# Antibody swaps against a Methylomonas KTSC domain

The target was a KTSC domain-containing protein from Methylomonas, and the sequence used may represent just one domain of it. The binder was an antibody Fv.

Target sequence: MQMQAVKSSTIEVVGYDKDSRKMRVAFKDRPVQEFCHVPEQLFSDFLKARSKNRFYKRHLQNLFPC

Starting Fv: VH: EVQLVESGGGLVQPGGSLRLSCAASGYTFSSFFMHWVRQAPGKGLEWIGGILPIEGLTIFSPKFKGRFTISADTSKNTAYLQMNSLRAEDTAVYYCARLPQRRLKAYWGQGTLVTVSS VL: DIQMTQSPSSLSASVGDRVTITCRASSSVSDSDLHWYQQKPGKAPKLLIYSATNLQSGVPSRFSGSRSGTDFTLTISSLQPEDFATYYCQQRDSSTLRVTFGQGTKVEIK

This is the structural model for those sequences.
């Protein structure tokens, strides 16, 4: 999937594949996390979030297991 | 403990090619950027590029894009630097490194010497 | 790309002197993206200071890092004979993910 840089204190790059509905989050100092069955709108909202770390914790962490 | 071991350096003729390897152990290789940095004799450190192995995402210094490529094999925990069309000015010690980010500790290999000479 | 201008390019000092080395960024760099290394001849670089101000484990407390605007400073409070080395700053541009080293500062002991 295509990865893009984001402005965040904790997150380096992120990517989403709309066909597989998978999302990946690469952190600066933690292992990469993968999420499954992620709606495209949720990824769009993540990209718009003022704090991507807070968005991750509230809306992604432990909510879209593979 | 984290270890990085470069290999593949040596003497090569101008115009030749060489592939360097960086074998990594002691951490989740696929999840963190691995960087190549070189140092010509008596000169400063020069960043070549890096790779995020799980995605194969590469980033390059504009100077090196085109002649050098970076790849990784996550099944072997190994990153590679492919160098083509080598010139005398490419003579340097080549390091692989995991560079610091937030709490991520830095690690460097001991370097491998590449000499480009007739 | 962000340019890092390191100064001075070299200096000579006596044991016990206070030494300062500066890296100036061409644009804003986060503290978390600026690091300092020591390199001795024939050795890989050794991390001294990470995230602008944090002393790496095992590094003597005479080393410190600070920031004023786009100027980042490495200080050796009392120079020792083993501090003869070349020092580099290193930054990462968070938008491009590209890395830049300063050109280095060679510290010679008189």
């Amino acid at each position: 999937m295509q990865m893009q840089a984001v402005k965040s204190s904790t997150i380096e790059v992120v990517g989403y594949d709309k066909d597989s509905r998978k999302m990946r989050v690469a952190f600066k100092d933690r292992p990469v996390q993968e999420f499954c069955h992620v709606p495209e709108q949720l990824f769009s909202d993540f990209l718009k979030a003022r704090s991507k770390n807070r968005f991750y914790k509230r809306h992604l962490q432990n909510l879209f297991p593979c | 403990e984290v270890q990085l071991v470069e290999s593949g350096g040596g003497l090569v003729q101008p115009g030749g090619s060489l592939r360097l390897s960086c074998a990594a152990s002691g951490y989740t290789f696929s999840s963190f950027f691995m960087h190549w940095v070189r140092q010509a004799p008596g000169k400063g450190l020069e960043w070549i590029g890096g790779i995020l192995p799980i995605e194969g995402l590469t980033i390059f210094s504009p100077k090196f894009k085109g002649r050098f490529t970076i790849s990784a094999d996550t099944s072997k925990n190994t990153a590679y630097l492919q160098m083509n069309s080598l010139r005398a000015e490419d003579t340097a010690v080549y390091y692989c490194a995991r560079l610091p980010q937030r709490r991520l500790k830095a690690y460097w290999g001991q370097g491998t010497l590449v000499t480009v000479s007739s | 790309d962000i340019q890092m201008t390191q100064s001075p390019s070299s200096l000579s000092a006596s044991v016990g002197d206070r030494v300062t080395i500066t890296c100036r960024a061409s644009s804003s760099v986060s503290d978390s993206d600026l690091h300092w290394y020591q390199q001795k001849p024939g050795k890989a670089p050794k991390l001294l200071i990470y995230s602008a101000t944090n002393l790496q484990s095992g590094v003597p407390s005479r080393f410190s890092g600070s920031r004023s605007g786009t100027d980042f400073t490495l200080t050796i409070s009392s120079l020792q004979p083993e501090d003869f080395a070349t020092y580099y700053c290193q930054q990462r541009d968070s938008s491009t993910l590209r890395v830049t080293f300063g050109q280095g500062t060679k510290v010679e002991i008189k």

The site combined strand residues Glu12, Val13, Arg24 and Ala26 with loop residues near the N-terminus (Met1, Met3 and Ala5 through Ser9) and from Lys28 through Val32. Antibody residues carry H: for the heavy chain or L: for the light chain, while target residues have no prefix. Numbering is sequential along each chain.

All structures and outcomes here came from model predictions, and none from experiment. Each variant was built on the running best, initially the starting Fv, and compared with it.

## 1. L:Ser95 to Val

Swapping L:Ser95 to Val in CDR-L3 was predicted to be neutral. Serine only grazed Ala5, and valine did the same, so a more hydrophobic side chain apparently had little to gain here. The starting Fv remained the running best.

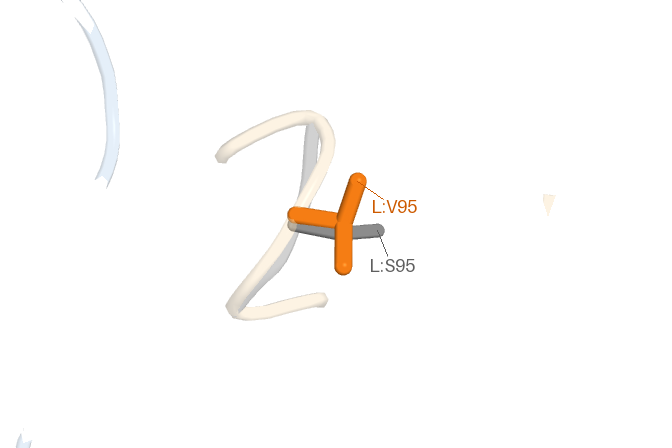
L:Ser95 to Val, with no target residue near enough to draw; close-ups show old side chains in gray, new ones in orange and target residues in blue. Here and below, any dashes link polar atoms that lie close in one sampled model; only those that persist from model to model count as bonds in the text.

## 2. H:Phe32 to Ile

The variant with H:Phe32 to Ile, in CDR-H1, was predicted to bind far worse. The phenylalanine had rested against Asp29, Arg30 and Pro31, and with isoleucine no reliable complex emerged. A broad, flat ring probably covered this loop in a way that a smaller, branched side chain could not. The swap was dropped.

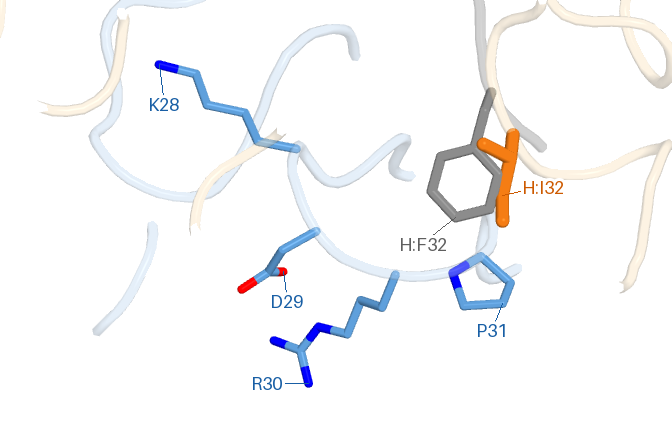
H:Phe32 to Ile, shown with target Lys28, Asp29, Arg30 and Pro31.

## 3. H:Ser31 to Phe, H:Leu52 to Ile and H:Leu57 to Arg

Together, H:Ser31 to Phe, H:Leu52 to Ile and H:Leu57 to Arg were expected to hurt binding badly. In CDR-H1, H:Ser31 had fitted against Pro31 and Val32 and hydrogen-bonded to the Val32 backbone. In CDR-H2, H:Leu52 had brushed Val13 and Ala26, while H:Leu57 leaned on Val13.

The variant could not be placed with confidence and was discarded. Crowding by phenylalanine or a charge beside nonpolar Val13 might have been responsible, but no swap was isolated.

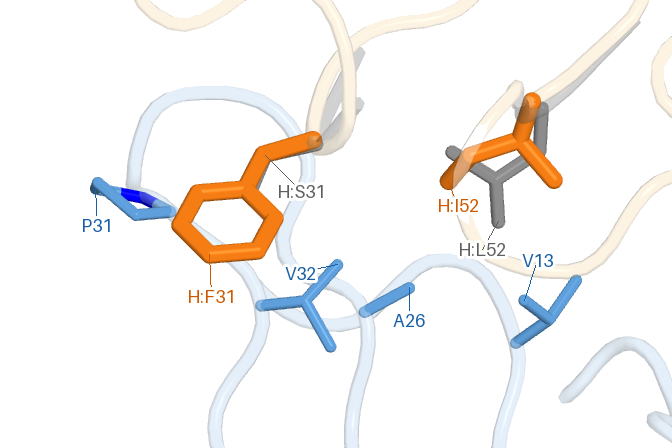
H:Ser31 to Phe and H:Leu52 to Ile, laid onto the earlier pose with target Val13, Ala26, Pro31 and Val32.

## 4. H:Ile54 to Val, H:Glu55 to Pro and L:Arg92 to Met

Combining H:Ile54 to Val, H:Glu55 to Pro and L:Arg92 to Met was predicted to be strongly deleterious. In CDR-H2, H:Ile54 had covered Val32, and H:Glu55 had lain against Met3 and Arg24, forming a salt bridge with the arginine. L:Arg92 in CDR-L3 had made a salt bridge with Glu12.

No dependable pose remained. Removing these charged partners was a plausible cause, although the shorter valine or the backbone restriction of proline could also have contributed. None of the swaps was kept.

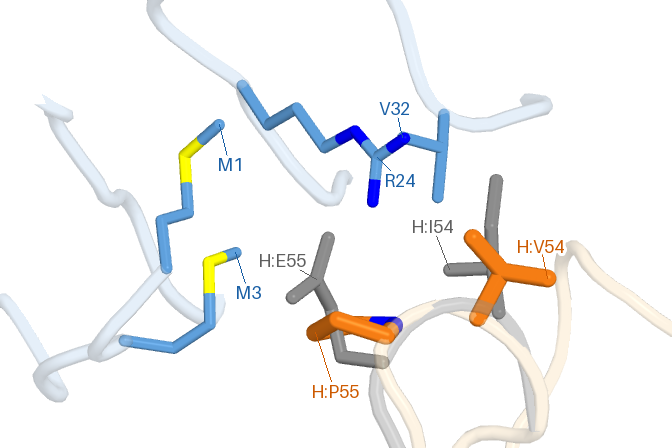
H:Glu55 to Pro and H:Ile54 to Val, laid onto the earlier pose with target Met1, Met3, Arg24 and Val32.

## 5. H:Gln101 to Ser, H:Arg102 to Gly and L:Ser95 to Val

With H:Gln101 to Ser, H:Arg102 to Gly and L:Ser95 to Val, the Fv was predicted to bind better. In CDR-H3, H:Ser101 preserved the glutamine's hydrogen bond to Glu12 and its contact with Lys28. H:Gly102 only skimmed Lys28 and Asp29, giving up the arginine's packing against Thr10 and Asp29 and its salt bridge to Asp29. L:Val95 again grazed Ala5.

Elsewhere, H:Ile54 reached Arg24 and H:Glu55 gained a hydrogen bond to the Met1 backbone, while L:Leu97 lost its packing against Glu12. Since the valine alone had been neutral, the slimmer CDR-H3 may have let the Fv settle better, though its two swaps could not be separated. This variant became the running best.

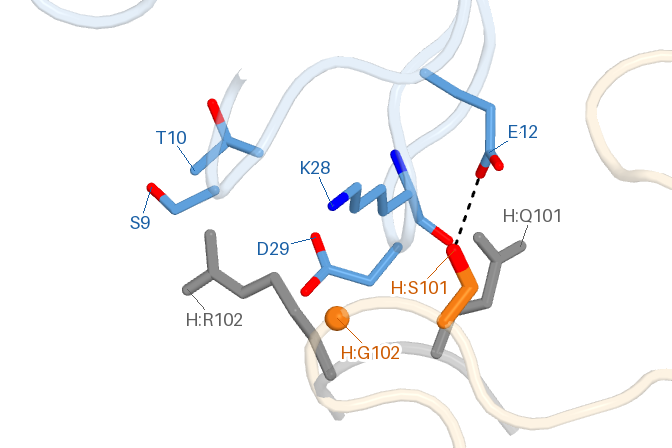
H:Gln101 to Ser and H:Arg102 to Gly, shown with target Ser9, Thr10, Glu12, Lys28 and Asp29.

## 6. H:Phe32 to Val, H:Ser101 to Gly and L:Val95 to Tyr

The set of H:Phe32 to Val, H:Ser101 to Gly and L:Val95 to Tyr was predicted to bind much worse. It removed the ring lying along Asp29 through Pro31, deleted the serine side chain by Glu12 and Lys28, and added bulk near Ala5. The model found no convincing arrangement. Losing the ring was a reasonable suspect given variant 2, but the other swaps may have mattered too. The running best stood.

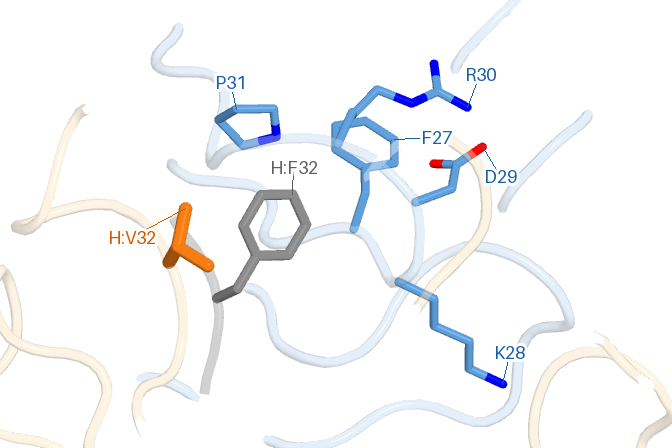
H:Phe32 to Val, shown with target Phe27, Lys28, Asp29, Arg30 and Pro31.

## 7. H:Pro100 to Ala

Changing H:Pro100 to Ala in CDR-H3 was predicted to be highly beneficial. Neither residue touched the target consistently, but the surrounding interface shifted. H:Arg103 gained packing against Asp29, and CDR-L1 engaged Lys28 through a hydrogen bond from L:Ser32 and a salt bridge from L:Asp33. L:Arg92 no longer sat close to the like charge of Lys28, while H:Ser101 lost its hydrogen bond to Glu12.

Proline restricts the backbone, so alanine probably freed the loop to adopt a better fit around Lys28 and Asp29. The swap joined the running best.

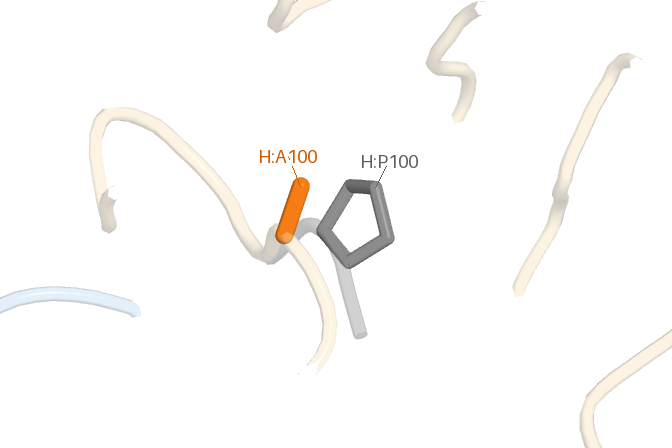
H:Pro100 to Ala, with no target residue near enough to draw.

## 8. H:Glu55 to Asn

The H:Glu55 to Asn swap was expected to hurt binding. Glutamate had supplied the salt bridge to Arg24, the hydrogen bond to the Met1 backbone, and packing against Met3 and Arg24. The shorter, uncharged asparagine made only glancing contact with these residues, suggesting that this CDR-H2 position needed reach, negative charge or both. Glutamate stayed.

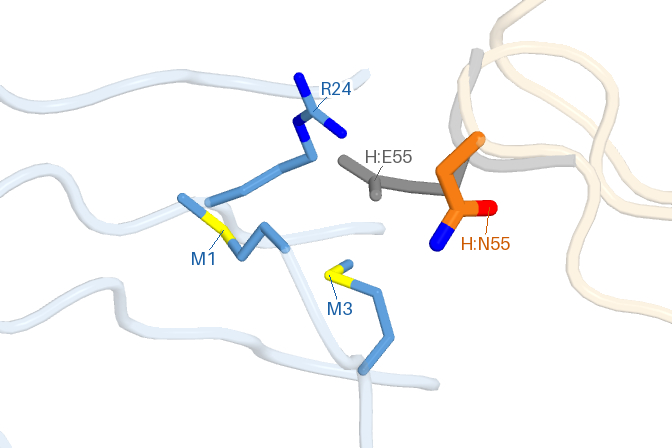
H:Glu55 to Asn, shown with target Met1, Met3 and Arg24.

## 9. H:Ser31 to Asn, H:Gly102 to Ile and L:Ser32 to Val

A variant carrying H:Ser31 to Asn, H:Gly102 to Ile and L:Ser32 to Val was predicted to bind far worse. H:Ser31 had nestled against Pro31 and Val32, and H:Gly102 had lightly touched Lys28 and Asp29. L:Ser32 had sat against Ser9, hydrogen-bonding to its backbone and to Lys28.

The resulting pose was too uncertain to interpret. Each swap enlarged a small residue, and valine also removed a hydroxyl, so crowding or lost hydrogen bonds could have been involved. All three were left behind.

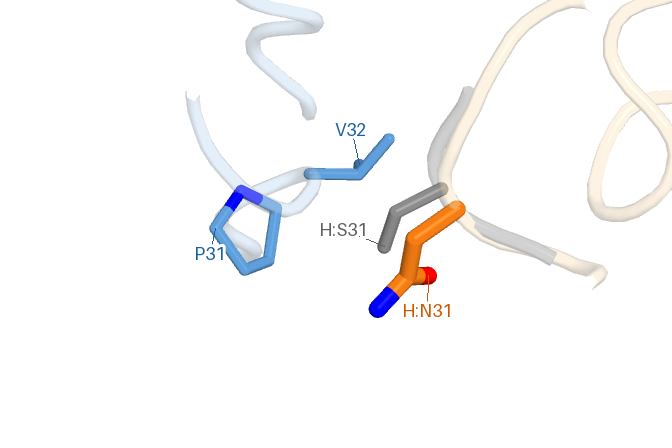
H:Ser31 to Asn, shown with target Pro31 and Val32.

## 10. H:Ser101 to Gln

Reverting H:Ser101 to Gln was predicted to be strongly deleterious. Both side chains lay against Lys28, and the only contact lost was the packing of L:Arg92 against Glu12. That hardly explained so large an effect. The longer glutamine, present in the starting Fv, may have fitted poorly in the altered CDR-H3. Serine was retained.

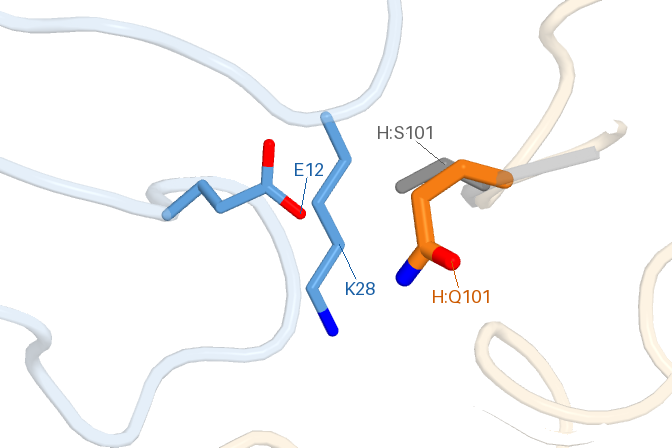
H:Ser101 to Gln, shown with target Glu12 and Lys28.

## 11. H:Phe33 to Lys, H:Ser101 to Tyr and L:Asp33 to Glu

Making H:Phe33 to Lys, H:Ser101 to Tyr and L:Asp33 to Glu at once was expected to hurt binding severely. H:Phe33 in CDR-H1 had pressed against Glu12, H:Ser101 had touched Lys28, and L:Asp33 had paired with that lysine's charge.

Although the new lysine and glutamate offered charges complementary to the target, no trustworthy complex formed in the model. A bulky tyrosine may have fitted poorly, as glutamine seemed to, but its share was unknown. The variant was set aside.

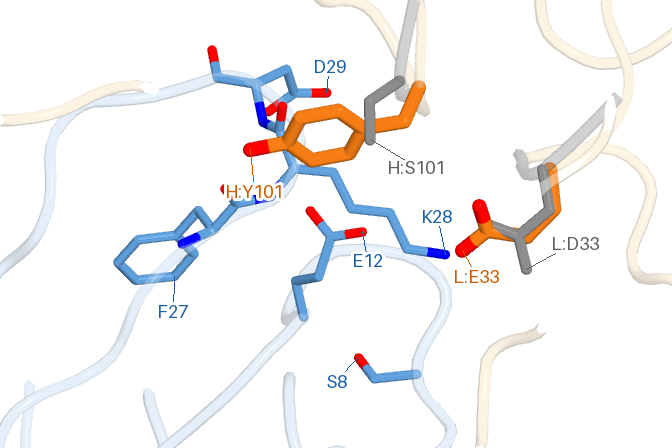
H:Ser101 to Tyr and L:Asp33 to Glu, laid onto the earlier pose with target Ser8, Glu12, Phe27, Lys28 and Asp29.

## 12. L:Asp33 to Tyr

After swapping L:Asp33 to Tyr, the Fv was predicted to bind worse. Tyrosine lay against Lys28 and hydrogen-bonded to it and to the Ser8 backbone, but the salt bridge was gone. L:Ser32 also lost its hydrogen bond to Lys28, and H:Arg103 its packing against Asp29. The new contacts apparently did not make up for a compact charge pair and the contacts around it, so aspartate stayed.

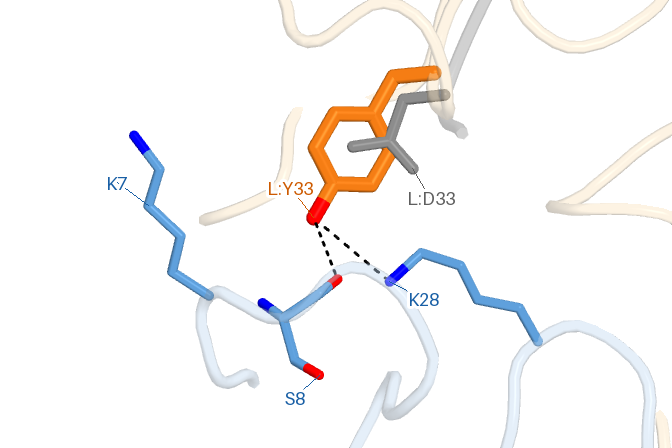
L:Asp33 to Tyr, shown with target Lys7, Ser8 and Lys28.

## 13. H:Leu104 to Phe

H:Leu104 to Phe, in CDR-H3, was predicted to be deleterious. The ring rested on Asp29 as leucine had, but hydrogen bonds disappeared between the H:Arg103 backbone and Asp29 and between L:Ser32 and Lys28. The different shape may have nudged the target loop away from these partners. The swap was not kept.

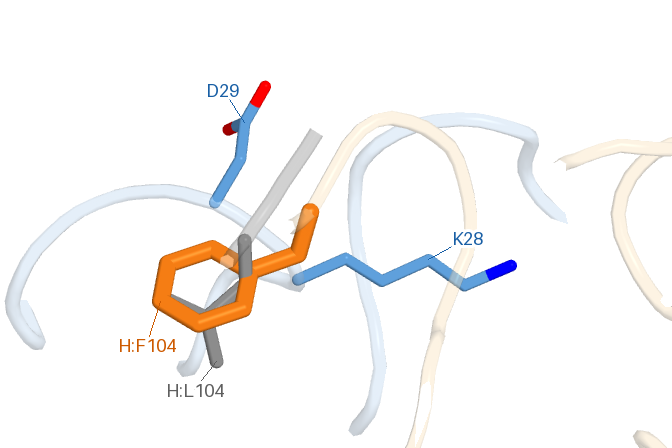
H:Leu104 to Phe, shown with target Lys28 and Asp29.

## 14. H:Leu104 to Ile

The H:Leu104 to Ile variant was predicted to bind much worse. It kept the contact with Asp29 and restored the hydrogen bond from H:Ser101 to Glu12, yet lost the same hydrogen bonds as the phenylalanine variant. Isoleucine matches leucine in size but branches nearer the backbone, which suggested that shape mattered here. The contacts did not explain the larger penalty. Leucine remained.

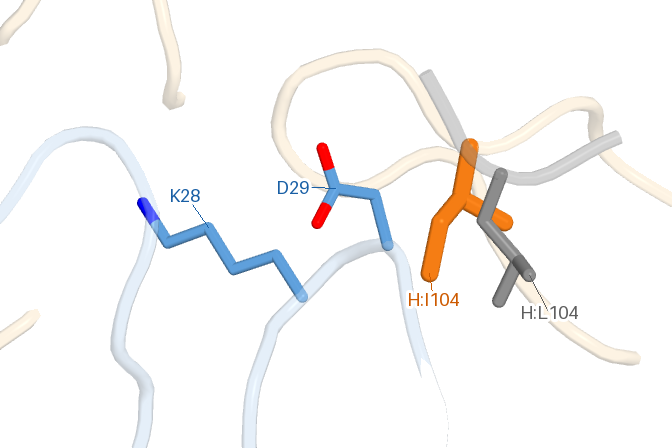
H:Leu104 to Ile, shown with target Lys28 and Asp29.

## 15. L:Ser30 to Asp

Swapping L:Ser30 to Asp in CDR-L1 was expected to help binding. Serine had made no lasting contact, and aspartate just reached Ser9. So faint a touch did not explain the gain, although extra negative charge may have suited a region containing Lys7 and Lys28. This variant became the running best.

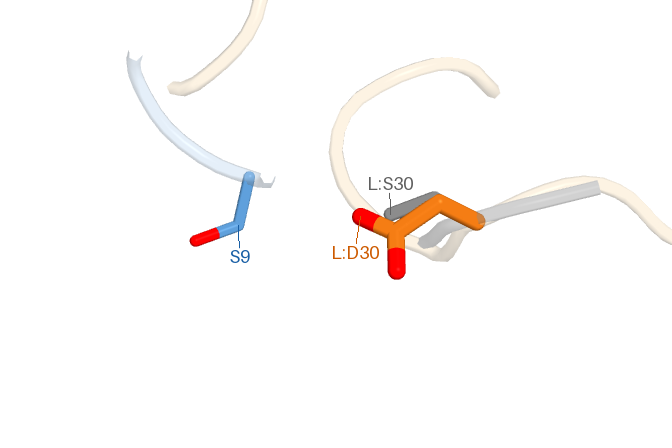
L:Ser30 to Asp, shown with target Ser9.

## The best design

Variant 15 was the best overall, with a confidently modelled interface, and was predicted to bind far better than the starting Fv. It carried H:Pro100 to Ala, H:Gln101 to Ser, H:Arg102 to Gly, L:Ser30 to Asp and L:Ser95 to Val.

Final Fv: VH: EVQLVESGGGLVQPGGSLRLSCAASGYTFSSFFMHWVRQAPGKGLEWIGGILPIEGLTIFSPKFKGRFTISADTSKNTAYLQMNSLRAEDTAVYYCARLASGRLKAYWGQGTLVTVSS VL: DIQMTQSPSSLSASVGDRVTITCRASSSVDDSDLHWYQQKPGKAPKLLIYSATNLQSGVPSRFSGSRSGTDFTLTISSLQPEDFATYYCQQRDSVTLRVTFGQGTKVEIK

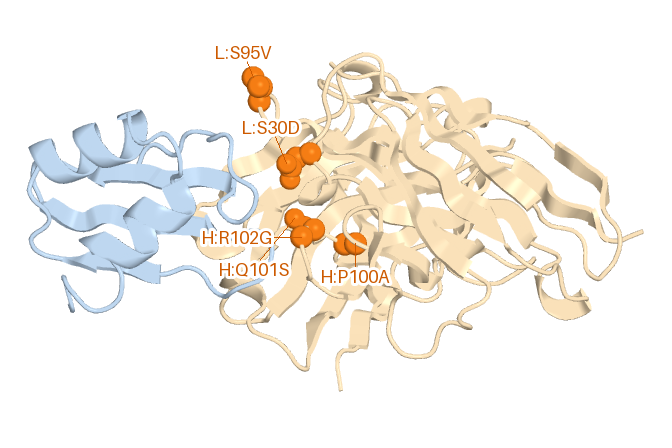
The whole final complex, with the target in pale blue, the binder in pale orange and side chains that differ from the start as orange spheres.

## What this target wants from a binder

The predictions favored a close fit around the loop from Lys28 to Val32. This meant an aromatic ring at H:Phe32, leucine's particular shape at H:Leu104, and a backbone hydrogen bond from H:Arg103 to Asp29. Lys28 was best served by a short acid at L:Asp33 and a small polar residue at L:Ser32.

They also favored a long acid at H:Glu55 facing Arg24, alanine over proline at H:100, serine over glutamine at H:101, and aspartate at L:30. H:Ser31 and H:Ile54 against Val32, and H:Phe33 and L:Arg92 against Glu12, supported the modelled interface but were never swapped alone. Neither was H:Gly102, while L:95 tolerated serine or valine.

The predictions argued against trading salt bridges to Arg24 or Lys28 for neutral contacts, adding bulk at H:101, and treating hydrophobic side chains as interchangeable at H:32 or H:104.